# Interface substitutions in a minibinder designed against a 4'-phosphopantetheinyl transferase domain

The target was a 4'-phosphopantetheinyl transferase domain-containing protein from Pseudomonadota.

Target sequence: MSGGFVDVWQGCLDLPEAVTTRLAEVLSADERARAAAFKFAHLRDRYVVGRGLLRQTLASYTGSDPAGLRFRVGEFGKPALSGGPGFNVSHTADALLIAVADAADIGIDIEAVKPTRDLSGLAERCFSVDEYAVWLSLAESERVAAFYRLWTKKEAFVKAVGRGIALGVELCEFDVTAGGGLRKVPDEYGPVEAWRVEELDAGADFSAALVGPARAYRLRRLLLADGYGGGI

Starting minibinder sequence: MIEFVFEIMSTMDLRWRLKEPIDDVEALAKKAGLDLDEVKKEYVIQATLYEAWKLDDGTYHIIFVVSESGDNDGTVVKFKLE

Computed backbone of the complex, before any changes:
């Protein structure tokens, strides 16, 4: 059997207080101290839930105690699990995605679609010249969805390479009109054929994307543990 | 006037607000009377990068990039120089 895996776990950050309390118990001592230092309860609770769900999820791959997982941080802030699978996390509004893979160069991004947001400035600043021209040529009714699909793919790419906000998203280019294939990347991350891009179905209110190495893998969509009791 | 705002800001909002990146974040903080080490202690912030930007309305943002999230979201300190 040749092939790897990519698991995309989905869940929510706003969970009942009892669940938040249980997830706090799987945090490391440092993370519990950080949680206690938040001045606003809703930010604290979301930190606890997000970090707790991440630890529980990764521990299911390593067989380790969730609280004992040890993270290291790349040059530009991307966390990695020493001796464990590759992973990347994204959240927007209440929604949380965790990608877990047998490769380190994995990136995931999710955005809540905001139809009333003025996107023209962002598109002009953050798309390449060619992408912006194509985006502007779309019917106005199509521009919002196209913007978010392109944005999430670009963010997933910059996260996959471990650069995040330190890399301009205009430097990775996608086909805006053809369902979003990767067309250009900076030379140090090339060739474009080395990458696989997935648009993830996250419902009409969200756009989500996954980027990883181009190779055969099994992609699964999974629900985070019953900390919130259910499915998508 | 210094407005300290503890919030999580998405990378979309950060990329929109960038106008004039500031090369010396420590000098800017000192000029504003802001002690970055005390801010980190008060909020237990594990910042990987400090970034600073001047906005169109004349305010400055200093961003603590929080590596634990994996999203590159930041805790933001906002202030306006006199």
């Amino acid at each position: 059997m040749s092939g790897g895996f990519v698991d995309v776990w989905q869940g929510c950050l706003d969970l009942p207080e009892a669940v938040t309390t249980r997830l706090a118990e799987v945090l490391s001592a440092d993370e519990r101290a950080r949680a206690a230092a938040f001045k606003f309860a809703h930010l604290r609770d979301r930190y606890v839930v997000g970090r707790g769900l991440l630890r529980q999820t990764l521990a299911s791959y390593t067989g380790s105690d969730p609280a004992g997982l040890r993270f290291r941080v790349g040059e530009f802030g991307k966390p990695a699990l020493s001796g464990g699978p590759g992973f990347n996390v994204s959240h927007t509004a209440d929604a949380l995605l965790i990608a877990v893979a047998d490769a380190a160069d994995i990136g995931i991004d999710i955005e809540a679609v905001k139809p009333t947001r003025d996107l023209s400035g962002l598109a002009e600043r953050c798309f390449s010249v060619d992408e912006y021209a194509v985006w502007l040529s779309l019917a106005e009714s199509e521009r919002v969805a196209a913007f978010y699909r392109l944005w999430t793919k670009k963010e997933a790419f910059v996260k996959a390479v471990g650069r995040g906000i330190a890399l301009g998203v205009e430097l990775c280019e996608f086909d805006v009109t053809a369902g979003g294939g990767l067309r250009k990347v900076p030379d140090e991350y090339g060739p474009v054929e080395a990458w696989r891009v997935e648009e993830l179905d996250a419902g009409a209110d969200f756009s989500a994307a996954l980027v990883g190495p181009a190779r055969a893998y099994r992609l699964r969509r999974l629900l985070l543990a019953d900390g919130y009791g259910g499915g998508i | 006037m210094i407005e300290f705002v503890f919030e999580i800001m998405s990378t979309m909002d950060l990329r929109w607000r960038l106008k004039e990146p500031i090369d010396d974040v420590e000098a800017l903080a000192k000029k504003a009377g802001l002690d970055l080490d005390e801010v980190k202690k008060e909020y237990v912030i594990q910042a990987t990068l400090y970034e600073a930007w001047k906005l169109d309305d004349g305010t400055y943002h200093i961003i603590f990039v929080v590596s634990e999230s994996g999203d590159n979201d930041g805790t933001v300190v906002k202030f306006k120089l006199e």

All structures and binding outcomes described here were predicted by computation, and none was measured.

## The first helix and its surroundings

The first variant carried W16→P/G74→Y. Binder W16, in the first helix, had rested against target G121 and L122, while binder G74, in the fourth strand, had no lasting contact. The predicted effect on binding was strongly favorable, and this variant became the working design. P16 lay against target L122, R125 and C126, with a backbone hydrogen bond to R125. Y74 covered target I165 and hydrogen-bonded to its backbone. A closer fit of the compact proline, added burial of I165, or both may have been responsible.

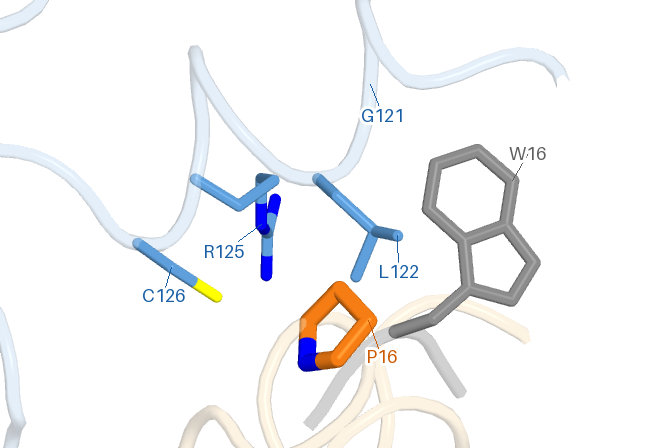
W16→P near target G121, L122, R125 and C126, with the old side chain in gray, the new one in orange and target residues in blue. Here and below, any dashes link polar atoms that lie close in one sampled model; some don't hold up in repeat predictions, and the text doesn't count them.

R15→M/D56→H altered the first helix and a loop. Binder R15 had touched target W151, I165 and V169, formed a salt bridge with E155 and hydrogen-bonded to the I165 and L167 backbones. Binder D56 had grazed target R125. Binding was predicted to worsen sharply, and the pair was not retained. M15 preserved much of the nonpolar contact but none of the polar bonds, a loss that a new hydrogen bond from H56 to target R125 apparently could not offset.

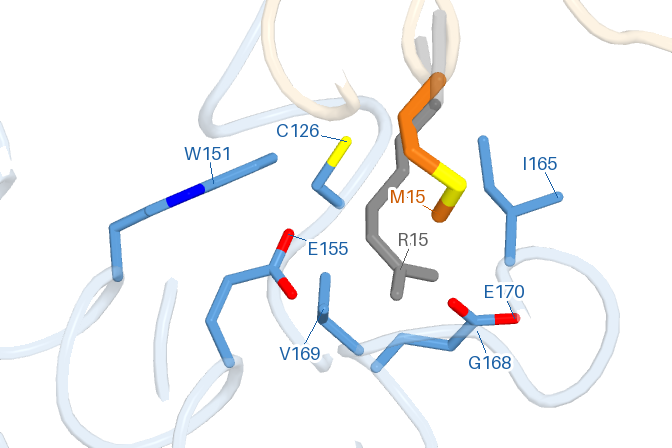
R15→M among target C126, W151, E155, I165 and V169.

S69→M replaced a binder loop serine that had only brushed target R51, P79 and V89. All told, the variant was predicted to bind about as well as the working design, which kept its serine. M69 reached target Y47 and G50, but binder R15 and V44 each lost a hydrogen bond, so gains and losses may have cancelled.

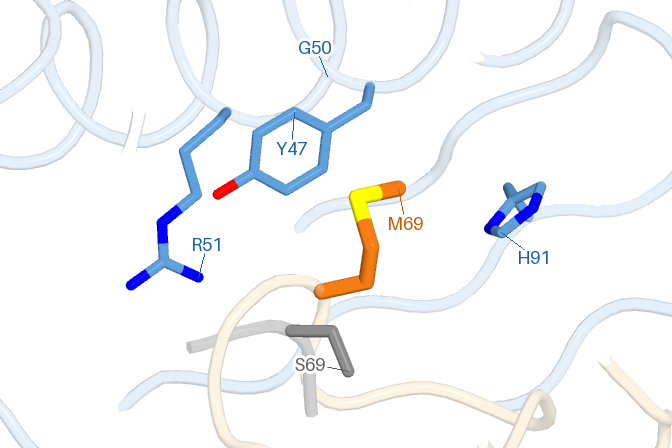
S69→M beside target Y47, G50, R51 and H91.

I8→V/L14→W changed binder I8, a first-strand residue without persistent target contact, and L14, which had leaned on target I165 from the first helix. The computed outcome for engagement of the target was a large loss, and both substitutions were dropped. The complex could not be modelled reliably, so no contacts were available to explain the result. The indole may have crowded the interface, or the smaller valine may have loosened the binder's fold.

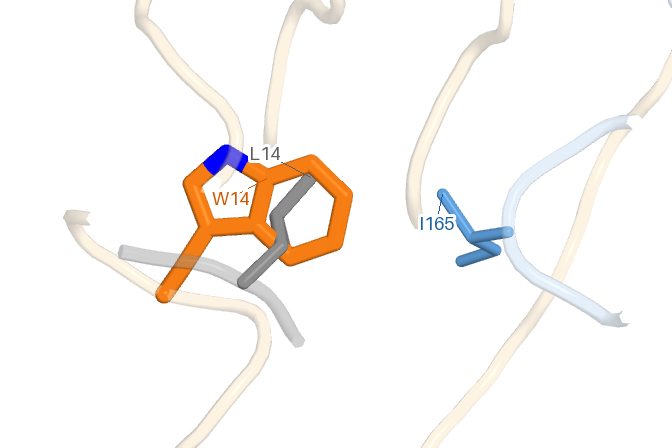
L14→W with target I165.

In P16→F/V44→L, the binder proline had contacted target L122, R125 and C126, and the loop valine had met target R34 and A37. This variant was predicted to bind worse than the working design and was set aside. F16 kept the backbone bond to target R125 but lay against G121 and L122, as the original tryptophan had, and no longer touched C126. L44 retained only target A37. Either larger side chain may have fitted its site less closely.

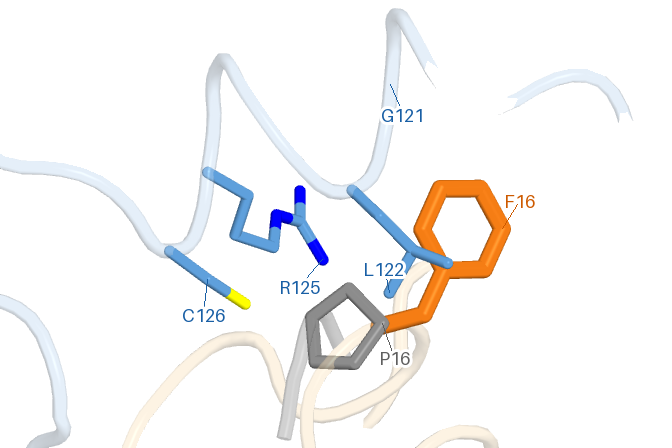
P16→F beside target G121, L122, R125 and C126.

## Polar contacts of the helix and loops

T11→S/V66→D involved binder T11, which had hydrogen-bonded to target E155 and touched I165 from the first helix, and binder V66, a loop residue in marginal contact with target G77. The modelled association was stronger than in the working design, and both substitutions were carried forward. S11 kept the hydrogen bond, and D66 formed a salt bridge with target R34. Turning a little-used nonpolar side chain into a partner for that arginine plausibly helped, although neither substitution was tested alone.

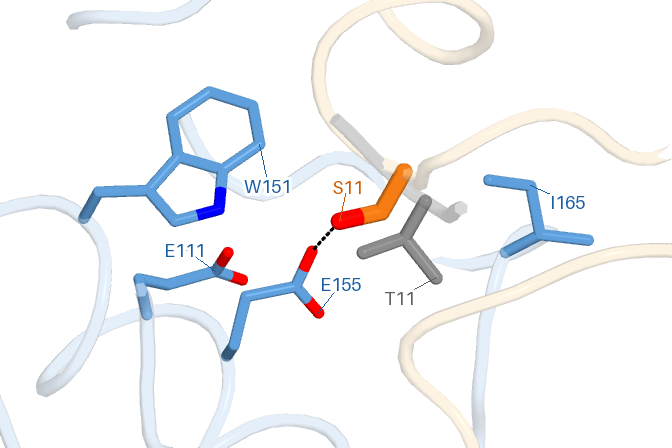
T11→S with target E111, W151, E155 and I165.

L18→I/D71→Q changed two binder loop residues: L18 had rested on target I165, and D71 had formed a salt bridge with target K159. The predicted effect on binding was detrimental, and the working design was unchanged. I18 still touched target I165, while Q71 exchanged the salt bridge for hydrogen bonds to the target F76 and G162 backbones. Binder R15, V44 and E51 each lost a contact, which could reflect a shifted pose, but the contacts did not identify a single cause.

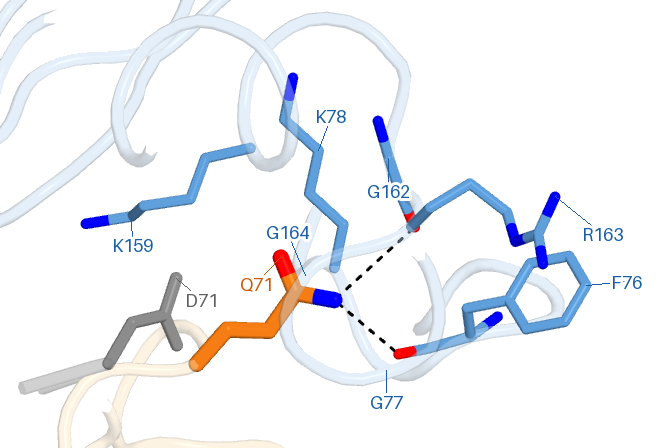
D71→Q near target F76, G77, K78, K159 and G162.

R15→I/W53→A replaced the binder arginine that had bonded to target E155 and the G164, I165 and L167 backbones, along with a second-strand tryptophan that had covered target A166. Computed binding worsened greatly, and neither substitution was kept. I15 made only nonpolar contacts, with target C126, W151, I165 and V169, and A53 had no consistent partner. Loss of the arginine's polar bonds probably contributed, and removal of the large aromatic ring may have added to the cost.

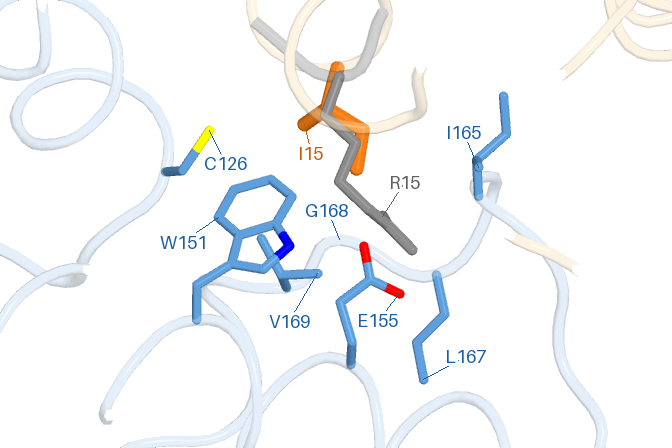
R15→I among target C126, W151, E155, I165 and V169.

In I63→F/N72→F, binder I63 of the third strand had touched target I165, and binder loop residue N72 had hydrogen-bonded to target D109 and E111. Overall, the variant was predicted to bind more weakly and was not adopted. F63 made no sustained contact, and F72 met only target G164. A phenyl ring cannot replace an amide as a hydrogen-bond donor to carboxylates, which may account for part of the decline.

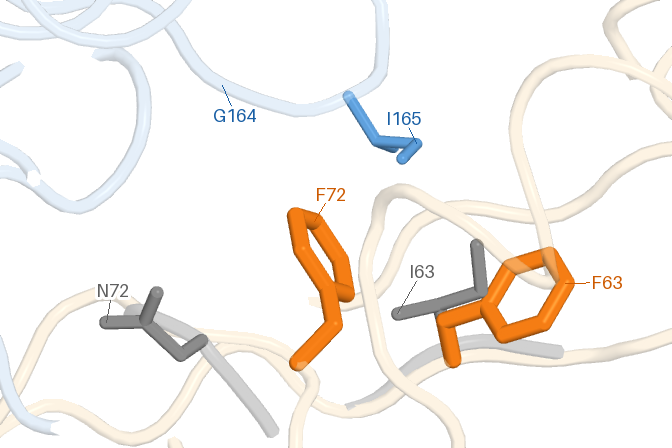
I63→F and N72→F near target G164 and I165, with the earlier binder superimposed on the new pose.

R15→W changed only the binder arginine, which had lain along target W151 while bonding to E155 and the neighboring target loop. The predicted outcome for engagement was a large loss, so arginine stayed. W15 touched target C126, W151, I165, G168 and V169 but formed neither the salt bridge nor the backbone hydrogen bonds. This single substitution suggested that nonpolar surface could not stand in for the charge and hydrogen-bond donors of the guanidinium group.

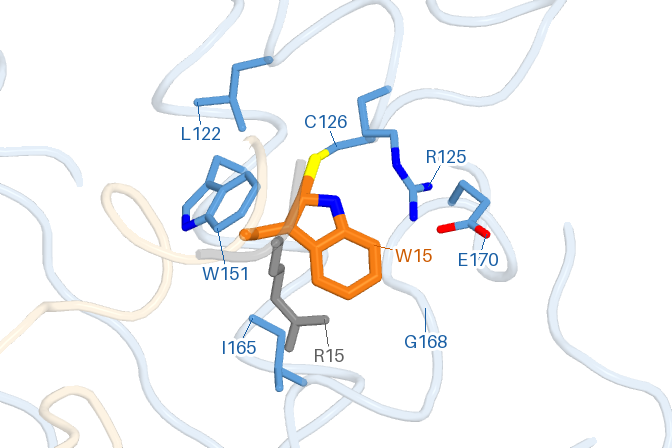
R15→W beside target C126, W151, I165 and G168.

## The aromatic pocket and nearby target loops

M12→D replaced a methionine of the binder's first helix that had nestled among target E111, R117, L122, F147, Y148 and W151. The variant was expected to bind far worse and was discarded. D12 stayed against target W151 but lost the other nonpolar contacts and placed its negative charge near target E111. A short carboxylate probably both underfilled this largely hydrophobic pocket and repelled the glutamate.

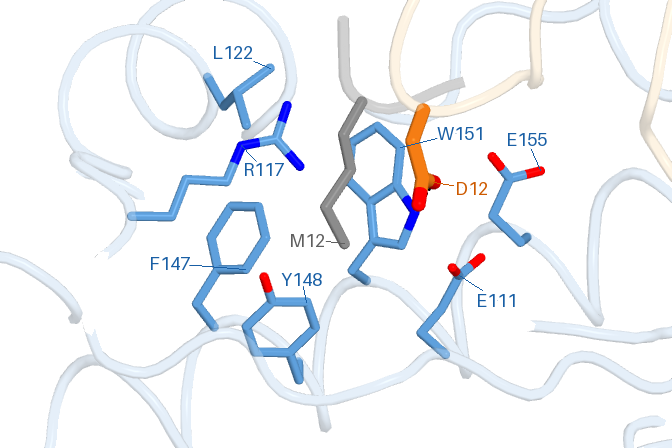
M12→D among target E111, R117, L122, F147, Y148 and W151.

D71→I exchanged the binder loop aspartate paired with target K159 for a branched nonpolar residue. The modelled association was about as strong as in the working design, which retained aspartate. I71 contacted target G77, K78, K159, R163 and G164, with a backbone-to-backbone hydrogen bond to G77. The salt bridge therefore appeared replaceable, and its loss alone need not explain the earlier L18→I/D71→Q result.

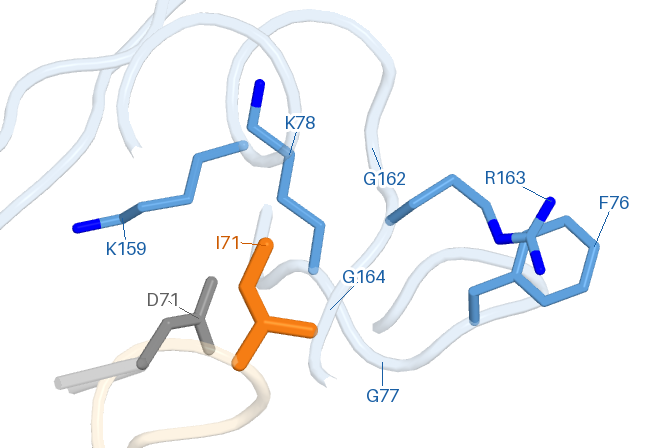
D71→I near target G77, K78, K159, R163 and G164, with the earlier binder superimposed on the new pose.

M12→W/L14→V altered two residues of the binder's first helix, the methionine in the aromatic pocket and the leucine against target I165. The computed effect on binding was strongly detrimental, and the pair was not retained. W12 touched target L122, F147, Y148 and W151 but no longer E111 or R117, while V14 still met target I165. The rigid indole may have suited the pocket less well than flexible methionine, although valine's low helix propensity could also have mattered.

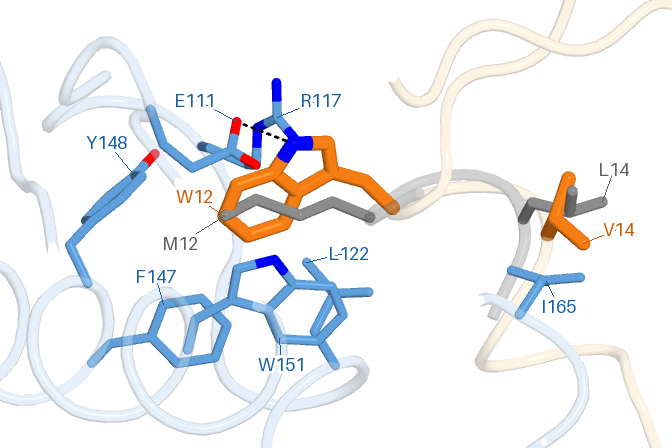
M12→W and L14→V with target E111, R117, L122, F147, Y148, W151 and I165.

E51→L replaced a glutamate of the binder's second strand that had lain against target I165. Predicted binding improved, and the substitution entered the working design. L51 settled against target A166, although binder L14 lost its contact with target I165 and binder R15 its hydrogen bond to that residue. Leucine probably suited this nonpolar stretch of loop better than a carboxylate, which is costly to withdraw from water without a polar partner.

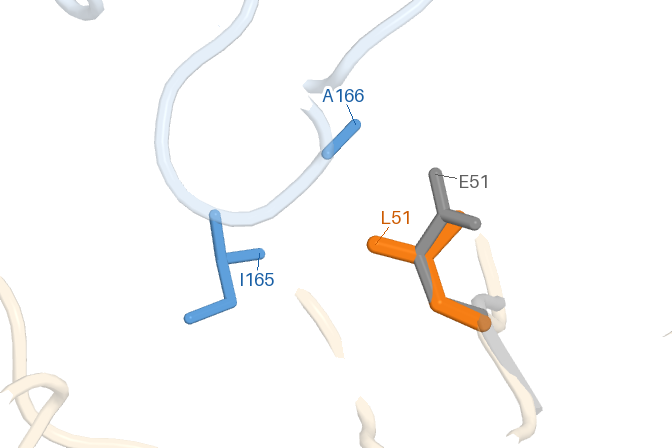
E51→L beside target I165 and A166.

## The first helix and the loops facing target R34

In P16→F/V44→G, binder P16 had contacted target L122, R125 and C126. Binder V44 had touched target R34, A37 and F38, with a backbone hydrogen bond to R34. All told, the variant was predicted to bind much more weakly and was set aside. F16 again lay toward target G121 and missed C126, and G44 had no stable contact. The loss was larger than with P16→F/V44→L, consistent with a need for a side chain at position 44, though the two variants came from different working designs.

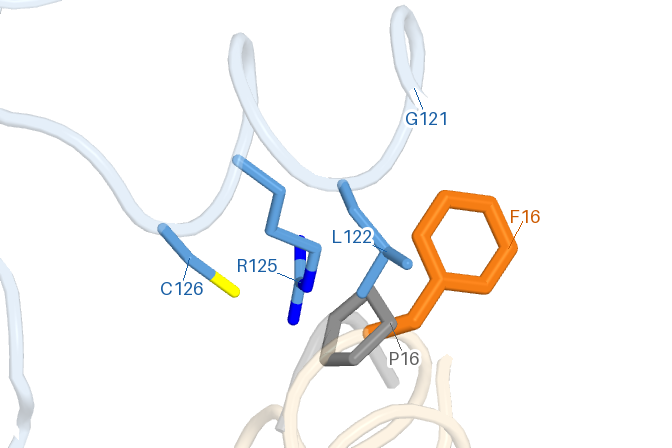
P16→F with target G121, L122, R125 and C126.

R15→K/E68→P changed the binder arginine paired with target E155 and a binder loop glutamate. That glutamate had formed a salt bridge with target R34, hydrogen-bonded to Y47 and touched R51, while lying near the like-charged E31. The predicted outcome for engagement was a large loss, and neither substitution was kept. K15 reproduced the arginine's contacts, whereas P68 made only a backbone hydrogen bond to target R51. The contacts thus pointed to position 68, but weaker bonding by lysine could not be excluded.

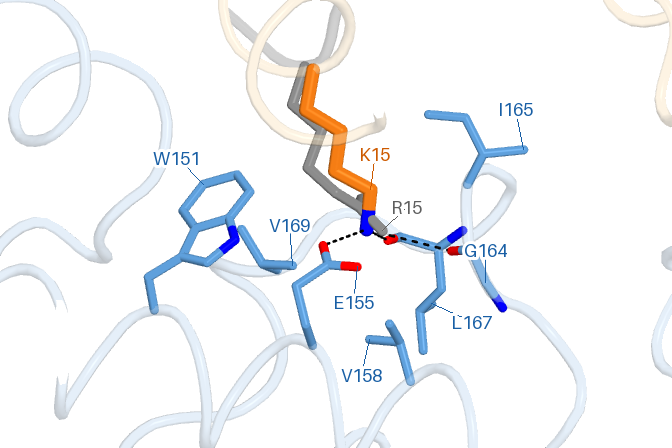
R15→K among target W151, E155, G164, I165, L167 and V169.

## The interface as a whole

The best design of the series carried T11→S/W16→P/E51→L/V66→D/G74→Y. It was predicted to bind far better than the starting design, and its interface was modelled with confidence.

Final sequence: MIEFVFEIMSSMDLRPRLKEPIDDVEALAKKAGLDLDEVKKEYVIQATLYLAWKLDDGTYHIIFVDSESGDNDYTVVKFKLE

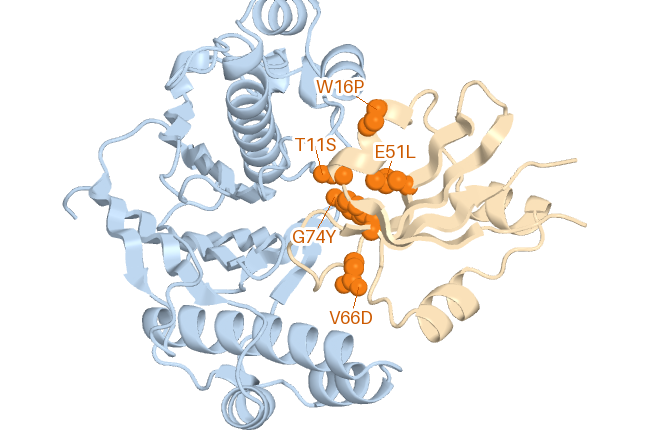
The final complex, with the target in pale blue, the binder in pale orange and side chains that differ from the start as orange spheres.

The predictions favored a binder anchored through its first helix, with flexible, nonpolar M12 in the pocket formed by target L122, F147, Y148 and W151, and with R15 bonded to target E155 and the G164 and L167 backbones. They also favored nonpolar leucine over glutamate at binder position 51, beside target I165 and A166. Single substitutions supported each of these preferences.

Paired substitutions gave less direct support for other binder positions: proline at 16 against target L122, R125 and C126, tyrosine at 74 over target I165, a small hydroxyl side chain at 11 for target E155, and an amide at 72 for target D109. Around target R34, the favored arrangement combined binder V44 with acidic D66 and E68. Binder positions 69 and 71 tolerated methionine and isoleucine, respectively, without predicted gain.

The predictions argued most clearly against an acidic residue at binder position 12 and a hydrophobic replacement at 15. Variants that introduced bulky aromatics at 12, 14, 16, 63 or 72, removed most or all of the side chain at 44 or 53, or placed proline at 68 were also disfavored, although each carried a second substitution that may have shared the cost.